A phenylalanine on one helix of Alba, a DNA/RNA-binding protein from a Thermoplasmata archaeon, lay at the centre of the site addressed by this 66-residue minibinder. All structures and binding effects described here were computed, and none was measured.

Target sequence: MTPRGGDDRPEIAYRETPTGHPIVFIGQKPTMTYVFQLVAQLHSGAGAVIVKARGNAIGKAVDVVEVVRRRLLQGQVTIGPISIDTERLTNRDGRDANVSSITISVARTASEPAPPAPPK

Starting binder sequence: DFEIYRELFIFFKEFGGSRKEFLKLMKEQVKKSGISKEEAKEIAKMLKEEDENFDLEEFFEIIFEQ

Predicted complex (target, then binder):
Amino acid sequence: MTPRGGDDRPEIAYRETPTGHPIVFIGQKPTMTYVFQLVAQLHSGAGAVIVKARGNAIGKAVDVVEVVRRRLLQGQVTIGPISIDTERLTNRDGRDANVSSITISVARTASEPAPPAPPK
Amino acid sequence: DFEIYRELFIFFKEFGGSRKEFLKLMKEQVKKSGISKEEAKEIAKMLKEEDENFDLEEFFEIIFEQ
Repeated sequence: MTPRGGDDRPEIAYRETPTGHPIVFIGQKPTMTYVFQLVAQLHSGAGAVIVKARGNAIGKAVDVVEVVRRRLLQGQVTIGPISIDTERLTNRDGRDANVSSITISVARTASEPAPPAPPK
Repeated sequence: DFEIYRELFIFFKEFGGSRKEFLKLMKEQVKKSGISKEEAKEIAKMLKEEDENFDLEEFFEIIFEQ
């Protein structure tokens, strides 16, 4: 069993949807990095993006989503389901710890979002 | 279409983000999304319109550096 190089999240079992949504894991990089990534994924045609964070990163995840929703993509995204959980993670010392987690689904607005007004 | 990159640029400047950080994110986005060289030129032109001090040479050097 390799110590993870950066993939210690449980395998997310999607419900057999043909399309998996991209996931943005909030980590130690600046908030702006994750804002950029979330916006870029939604703009590139992703119907939804899953934002995940654990422990001390949870507040940053909320900040990222709110900046995108309120500032950068006003009226173009909806916060979808939010779930919270406890994840058991193995520390660098080999000890287990229970860590709070959040999963925020951020979707393009389901009703035809107001794209630029139709041309005249 | 690429208007979102103008909005991201404004956000970065307003919140004190560094120009170098923004360009690194753009490089990653260009590679991941398959943005063509022509499309990157459109983005650069848009960013220059937003900020007269935007350095086009630096943008292209970073974006297309292997």

That phenylalanine, the target's Phe36, was surrounded by Tyr5, Leu8 and Phe12 from the binder's first helix and Phe22, Leu25, Met26 and Gln29 from its second. Nearby, binder Phe11 lay against the target's Met32, Val35, Val67, Arg71 and Leu72. Each variant was built on the best design so far, initially the starting sequence, and compared with it.

## Variant 1: L8V

Adding L8V to the binder was predicted to make binding much weaker. Binder Leu8 had rested on the target's Phe36 and Val39, whereas the valine variant had no reliable bound pose. Valine is shorter and less suited to a helix, and probably could not fill the same space. The edit was dropped.

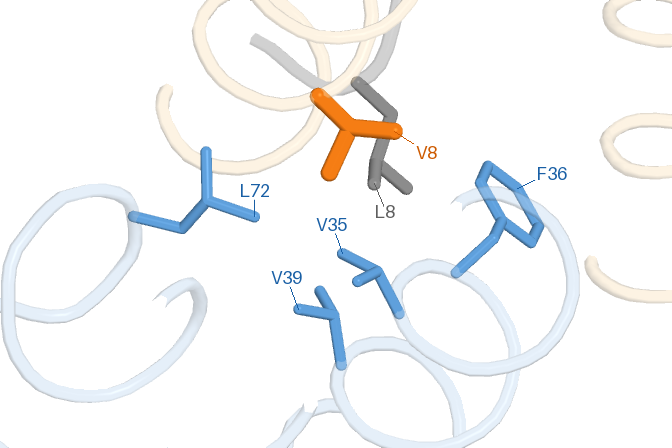
L8V beside target Val35, Phe36, Val39 and Leu72, with the old side chain in gray, the new one in orange and target residues in blue. Here and below, any dashes link polar atoms that lie close in one sampled model; the text counts only contacts that most of the models share.

## Variant 2: Y5V

The predicted effect of Y5V on binding was strongly negative. Binder Tyr5 had lain against the target's Phe36, and without it the complex could not be modelled with confidence. A small branched side chain presumably covered less of that ring than tyrosine had. Tyr5 was retained.

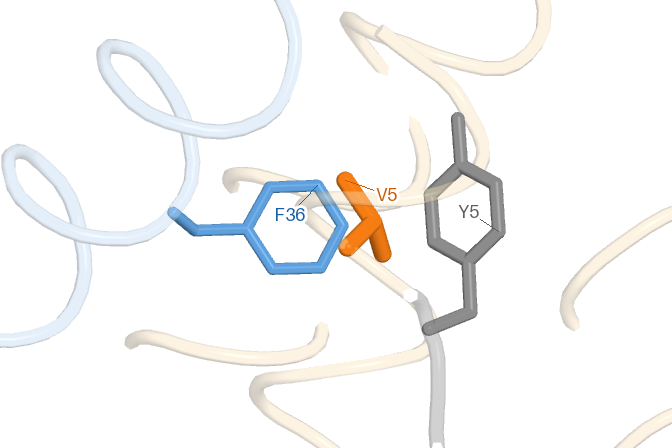
Y5V near target Phe36, with the variant laid onto the earlier design's pose.

## Variant 3: G16K

Put simply, G16K was expected to make the binder stick to the target less tightly. Gly16, in a binder loop, had made no steady target contact, yet the lysine variant lacked a dependable pose. The contacts did not explain this, although glycine may have allowed a turn that other residues adopt poorly. Glycine stayed.

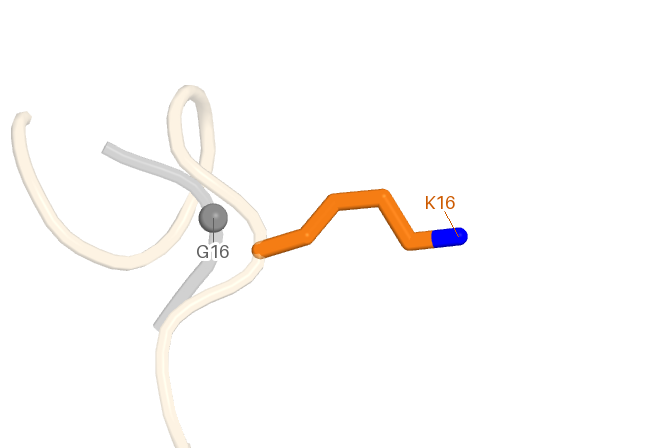
G16K laid onto the earlier design's pose, with no target residue close enough to be drawn.

## Variant 4: G16W/L25Q

With G16W/L25Q in place, predicted binding fell sharply, and no convincing pose emerged. Binder Leu25 had covered the target's Thr33 and Phe36, so glutamine put a polar amide where a nonpolar contact had been. Tryptophan also replaced the loop glycine. Either edit could have been responsible, and neither was kept.

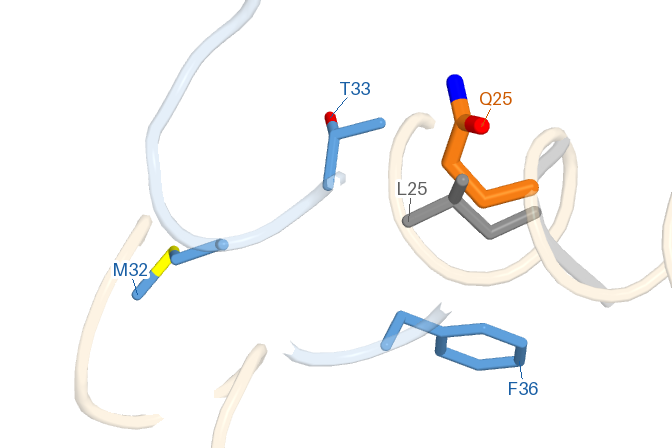
L25Q near target Met32, Thr33 and Phe36, with the variant laid onto the earlier design's pose.

## Variant 5: L8M/L25Y

Adding L8M/L25Y was predicted to weaken binding greatly. Both binder leucines had touched the target's Phe36, and the variant's placement was uncertain. Flexible methionine and bulky tyrosine can each make hydrophobic contacts, which suggested that shape also mattered in at least one of these positions. Both leucines were retained.

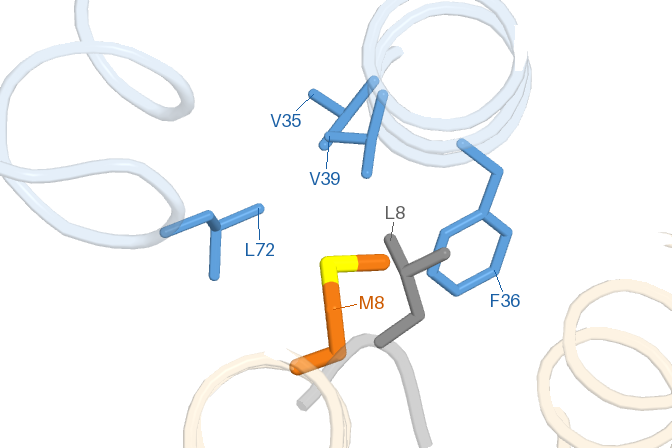
L8M beside target Val35, Phe36, Val39 and Leu72.

## Variant 6: F15D/K32R

The computed effect of F15D/K32R on binding was positive. Binder Asp15 still touched the target's Met32, as Phe15 had. In the second helix, binder Lys32 had only grazed the target's Gln41, whereas arginine hydrogen-bonded to it and lay against the target's Tyr14. The guanidinium group suits both interactions, but its contribution could not be separated from that of Asp15. This variant became the best design so far.

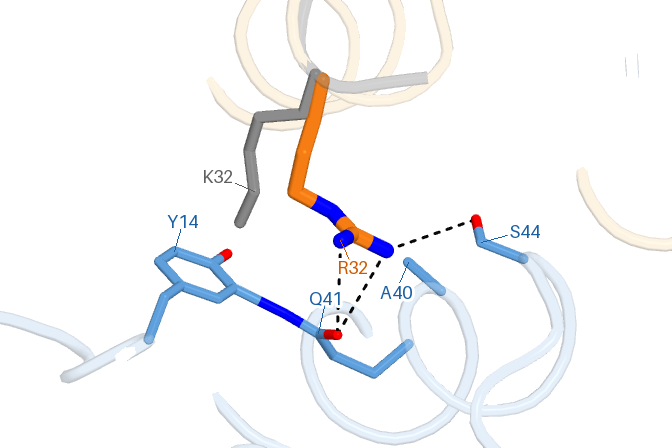
K32R near target Tyr14, Ala40, Gln41 and Ser44, with the old binder laid onto the new pose.

## Variant 7: D15N

Put simply, D15N was predicted to make the binder hold the target more tightly. Binder Asn15 kept the contact with the target's Met32, and binder Leu8 gained one with the target's Leu72. Asparagine is about the size of aspartate but uncharged, and may therefore have been easier to accommodate beside a nonpolar methionine. The edit was carried forward.

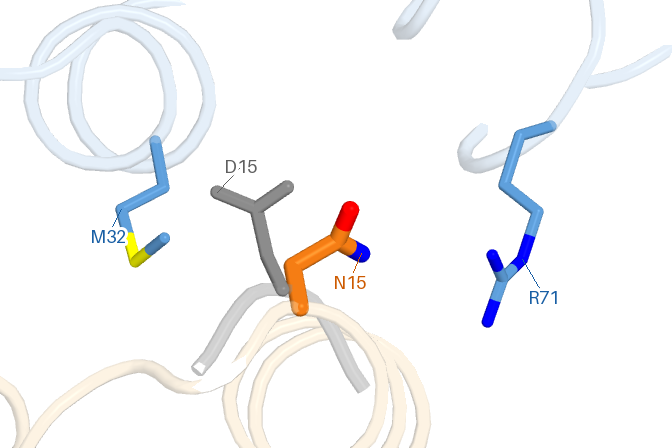
D15N near target Met32 and Arg71.

## Variant 8: D1S/K45R

With D1S/K45R in place, predicted binding rose. Binder Ser1 made the same backbone hydrogen bond to the target's His43 as Asp1 had. Position 45, in the binder's third helix, had no steady target contact as either lysine or arginine. The contacts thus left the gain unexplained. Both edits joined the best design so far.

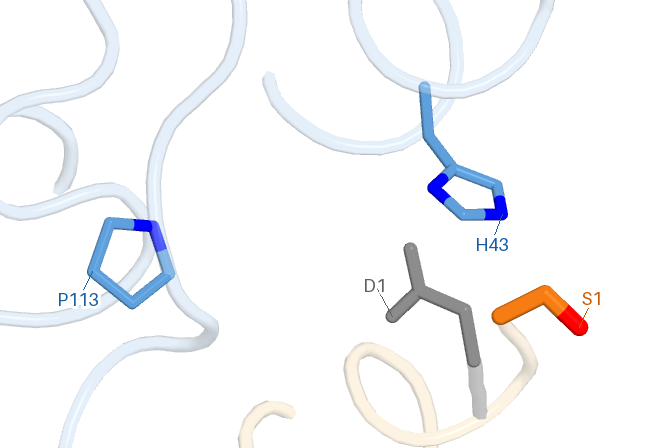
D1S near target His43 and Pro113.

## Variant 9: I10M/N15Y

Adding I10M/N15Y was expected to make binding much weaker. Binder position 10 made no lasting target contact before or after. Tyr15 only brushed the target's Met32 and Arg71, where Asn15 had sat against Met32, although binder Phe11 gained a contact with Arg71. The large ring may have fitted this edge poorly, but an effect of Met10 could not be excluded. The pair was discarded.

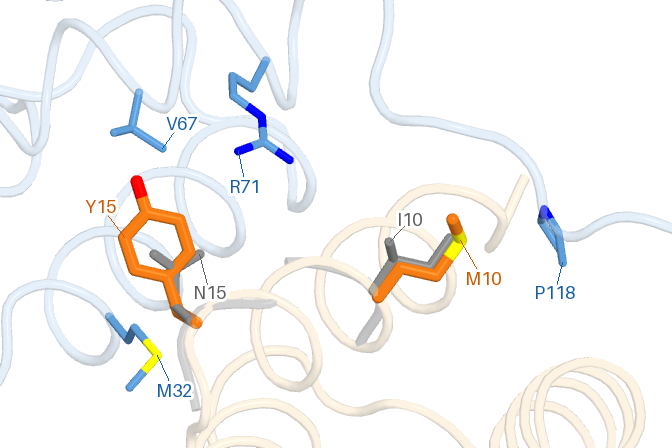
N15Y and I10M, shown with target Met32, Val67, Arg71 and Pro118.

## Variant 10: E14M/F22V

The predicted effect of E14M/F22V on binding was strongly negative, and no trustworthy pose was obtained. Binder Glu14 had formed a salt bridge with the target's Arg71, which uncharged methionine cannot do. Binder Phe22 had met the target's Phe36, and valine offered far less surface. Either loss was a plausible cause, and neither edit was adopted.

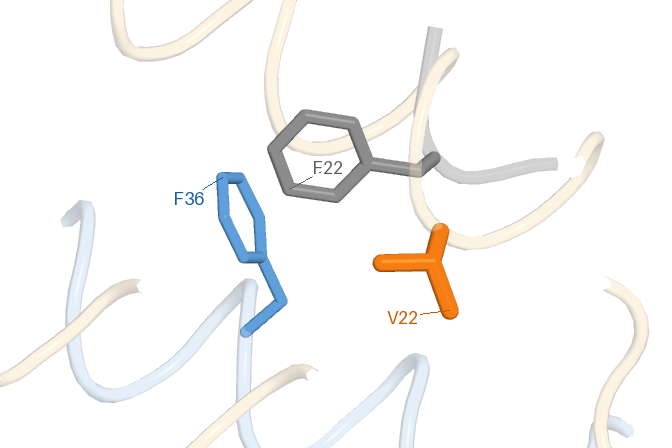
F22V near target Phe36.

## Variant 11: E7Q/L8F

Put simply, E7Q/L8F was predicted to loosen the binder's hold considerably. Binder position 7 only skimmed the target's Leu72 in either form. Phe8 reached the target's Met32 and Val35 and kept Phe36 and Leu72, but lost Val39, and the binder shifted.

Binder Phe2 gained a contact with the target's His43, as did Tyr5 with Phe36 and Val39. However, binder Phe11 left Val35, Phe12 left Phe36, and Gln29 lost its hydrogen bond to the target's Ser44. The larger ring at position 8 probably displaced its neighbours, though it was not tested alone. Both edits were dropped.

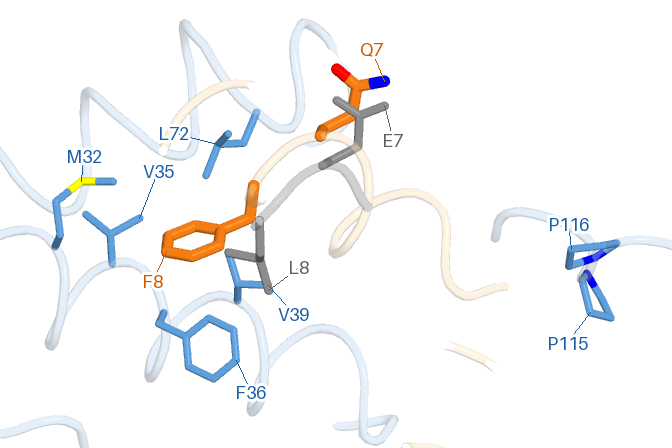
L8F and E7Q, shown with target Met32, Val35, Phe36, Val39, Leu72, Pro115 and Pro116.

## Variant 12: F12Y/L25E

With F12Y/L25E in place, computed binding fell. Binder Tyr12 preserved the contacts with the target's Met32 and Phe36 and added a hydrogen bond to the Met32 backbone. Binder Glu25 still lay on the target's Thr33 and Phe36, but brought a charge to a largely nonpolar surface. The cost of shielding that charge from water may have outweighed the new bond. The pair was not kept.

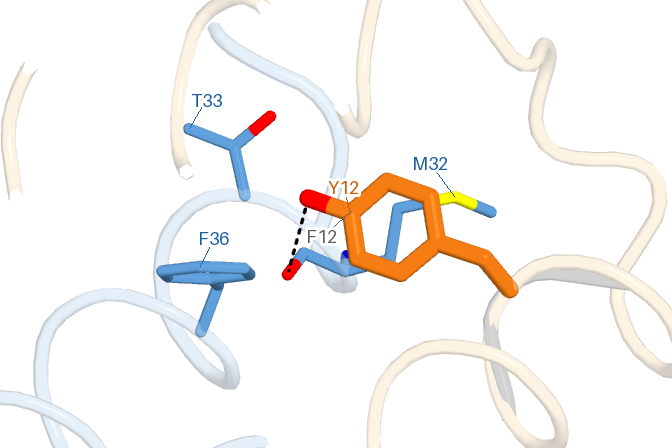
F12Y beside target Met32, Thr33 and Phe36.

## Variant 13: F12L/R32D

Adding F12L/R32D was predicted to weaken binding substantially. Binder Leu12 held the target's Met32 but no longer reached Phe36. Binder Arg32 had by now only light contact with the target's Ala40, Gln41 and Ser44, and its aspartate replacement lay against the target's Tyr14.

The pose moved, bringing binder Ile4, Tyr5 and Phe11 onto the target's Leu72, Phe36 and Arg71, respectively, while the Phe11 contact with Val35 and the Gln29 bond to Ser44 disappeared. Loss of the ring, reversal of the charge or both could have been responsible. Neither edit was retained.

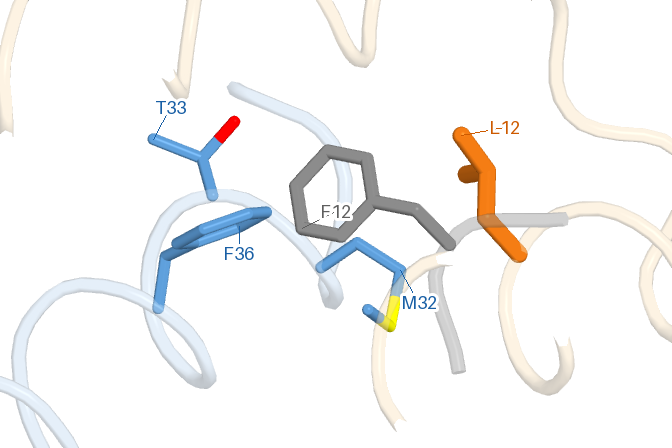
F12L beside target Met32, Thr33 and Phe36.

## Variant 14: N15Y/F22N

The modelled effect of N15Y/F22N on binding was strongly negative, with no well-defined pose. Tyrosine again replaced the compact binder residue touching the target's Met32, while polar asparagine replaced a ring that had touched the target's Phe36. Both positions had been changed in earlier unfavorable pairs, so their effects remained entangled. The variant was set aside.

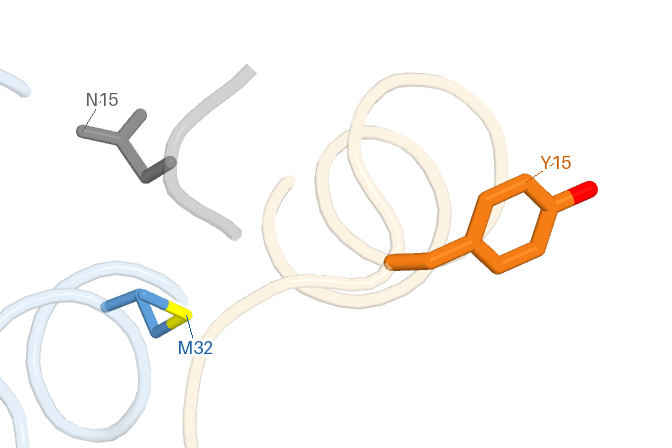
N15Y near target Met32, with the variant laid onto the earlier design's pose.

## Variant 15: E21R/R32Q

Put simply, E21R/R32Q was expected to make the binder stick far less tightly. Binder Glu21 had hydrogen-bonded to the target's Thr33, whereas Arg21 formed a salt bridge with the target's Glu11 instead. Binder Gln32 lay against the target's Tyr14 in place of arginine's glancing contacts. The new interactions apparently did not compensate for losing the Thr33 bond, Arg32 or both, and the edits were dropped.

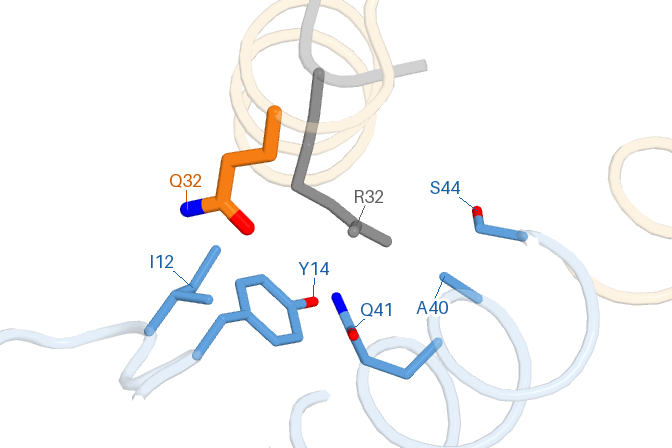
R32Q near target Ile12, Tyr14, Ala40, Gln41 and Ser44.

## Variant 16: F11Y

With F11Y in place, predicted binding rose. Binder Tyr11 lay against the target's Met32, Val35, Val67 and Leu72, just as Phe11 had. The ring preserved the nonpolar fit, and the hydroxyl may have suited the patch's more polar rim, but no new contact accounted for the gain. This became the best design so far.

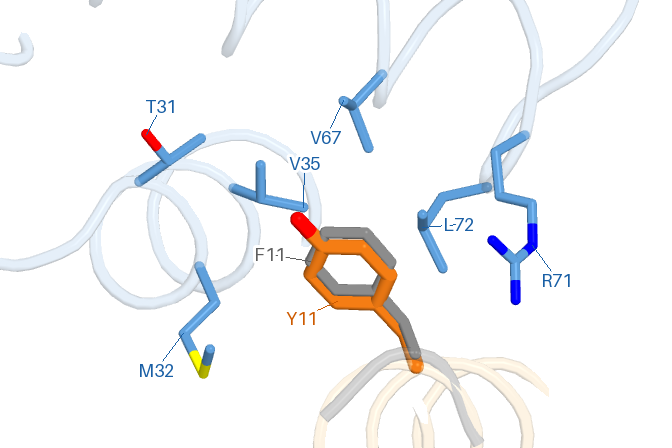
F11Y among target Thr31, Met32, Val35, Val67, Arg71 and Leu72.

## Variant 17: F12S

Adding F12S was predicted to make binding much weaker. Binder Ser12 still touched the target's Met32 but lost Phe36, and a new contact between binder Phe22 and Met32 did not make up for it. This single edit suggested, in keeping with the Leu12 variant, that position 12 needed a side chain large enough to span both target residues. Phe12 stayed.

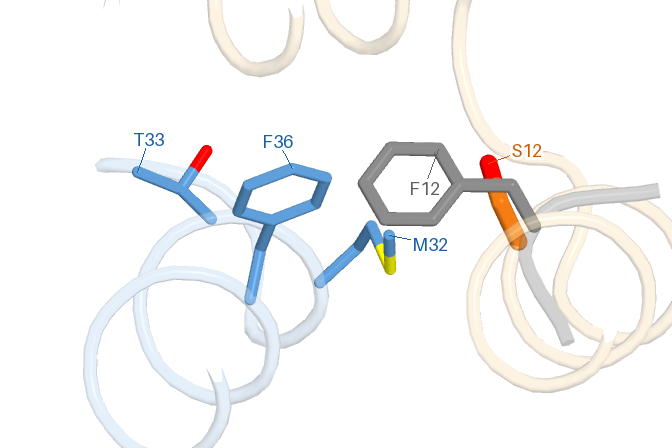
F12S beside target Met32, Thr33 and Phe36.

## Variant 18: S33E

The predicted effect of S33E on binding was essentially neutral. Binder Ser33 had scarcely reached the target's Ser44, whereas the longer glutamate lay against it and formed a hydrogen bond. Such a bond at the edge of an interface competes with water, which may explain why it added little. The edit was not adopted.

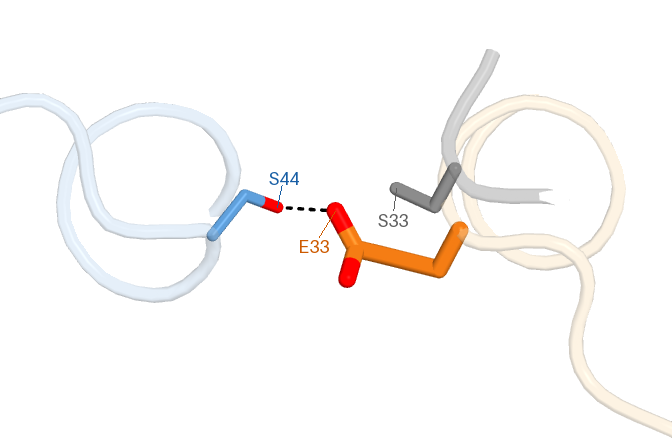
S33E near target Ser44.

## Final design and preferences of the site

The best design overall was variant 16, which carried D1S/F11Y/F15N/K32R/K45R relative to the start. Its interface was modelled with confidence, and its predicted binding was far better than that of the starting design.

Final binder sequence: SFEIYRELFIYFKENGGSRKEFLKLMKEQVKRSGISKEEAKEIARMLKEEDENFDLEEFFEIIFEQ

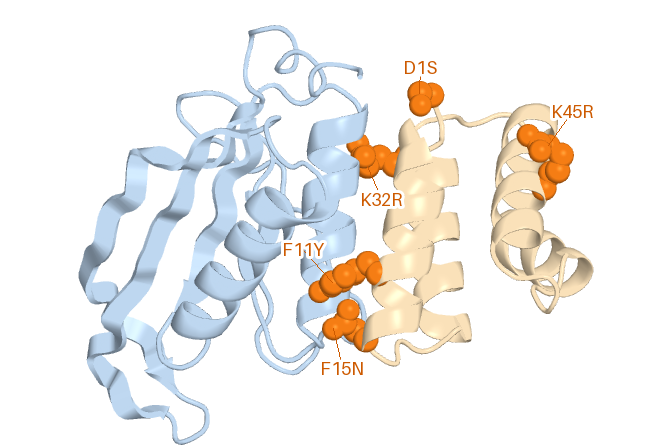
The whole final complex, with the target in pale blue, the binder in pale orange and side chains that differ from the start as orange spheres.

The predictions favored a closely fitted, nonpolar cover for the target's Phe36, supplied by binder Leu8, Phe12, Phe22, Leu25 and Met26. Leucine was preferred at position 8 in every comparison, and position 12 appeared to need a ring spanning the target's Met32 and Phe36. Tyrosine was favored over phenylalanine at position 11, against the target's Met32, Val35, Val67 and Leu72, while binder Ile4 covered Val39 and His43. Tyr5 and the loop's Gly16 were also worth keeping, although neither was among the final design's main contacts.

Around this core, the favored design kept polar links from binder Glu14 to Arg71, Glu21 to Thr33, Gln29 to Ser44 and the Ser1 backbone to His43, none of which was tested alone. Small, neutral asparagine was preferred at binder position 15, and arginine at 32 had support only from paired edits. The predictions argued against shrinking the side chains around Phe36 and, less directly, against bulky rings at 8 or 15 and polar residues at 22 or 25. An extra hydrogen bond or salt bridge did not by itself ensure better predicted binding.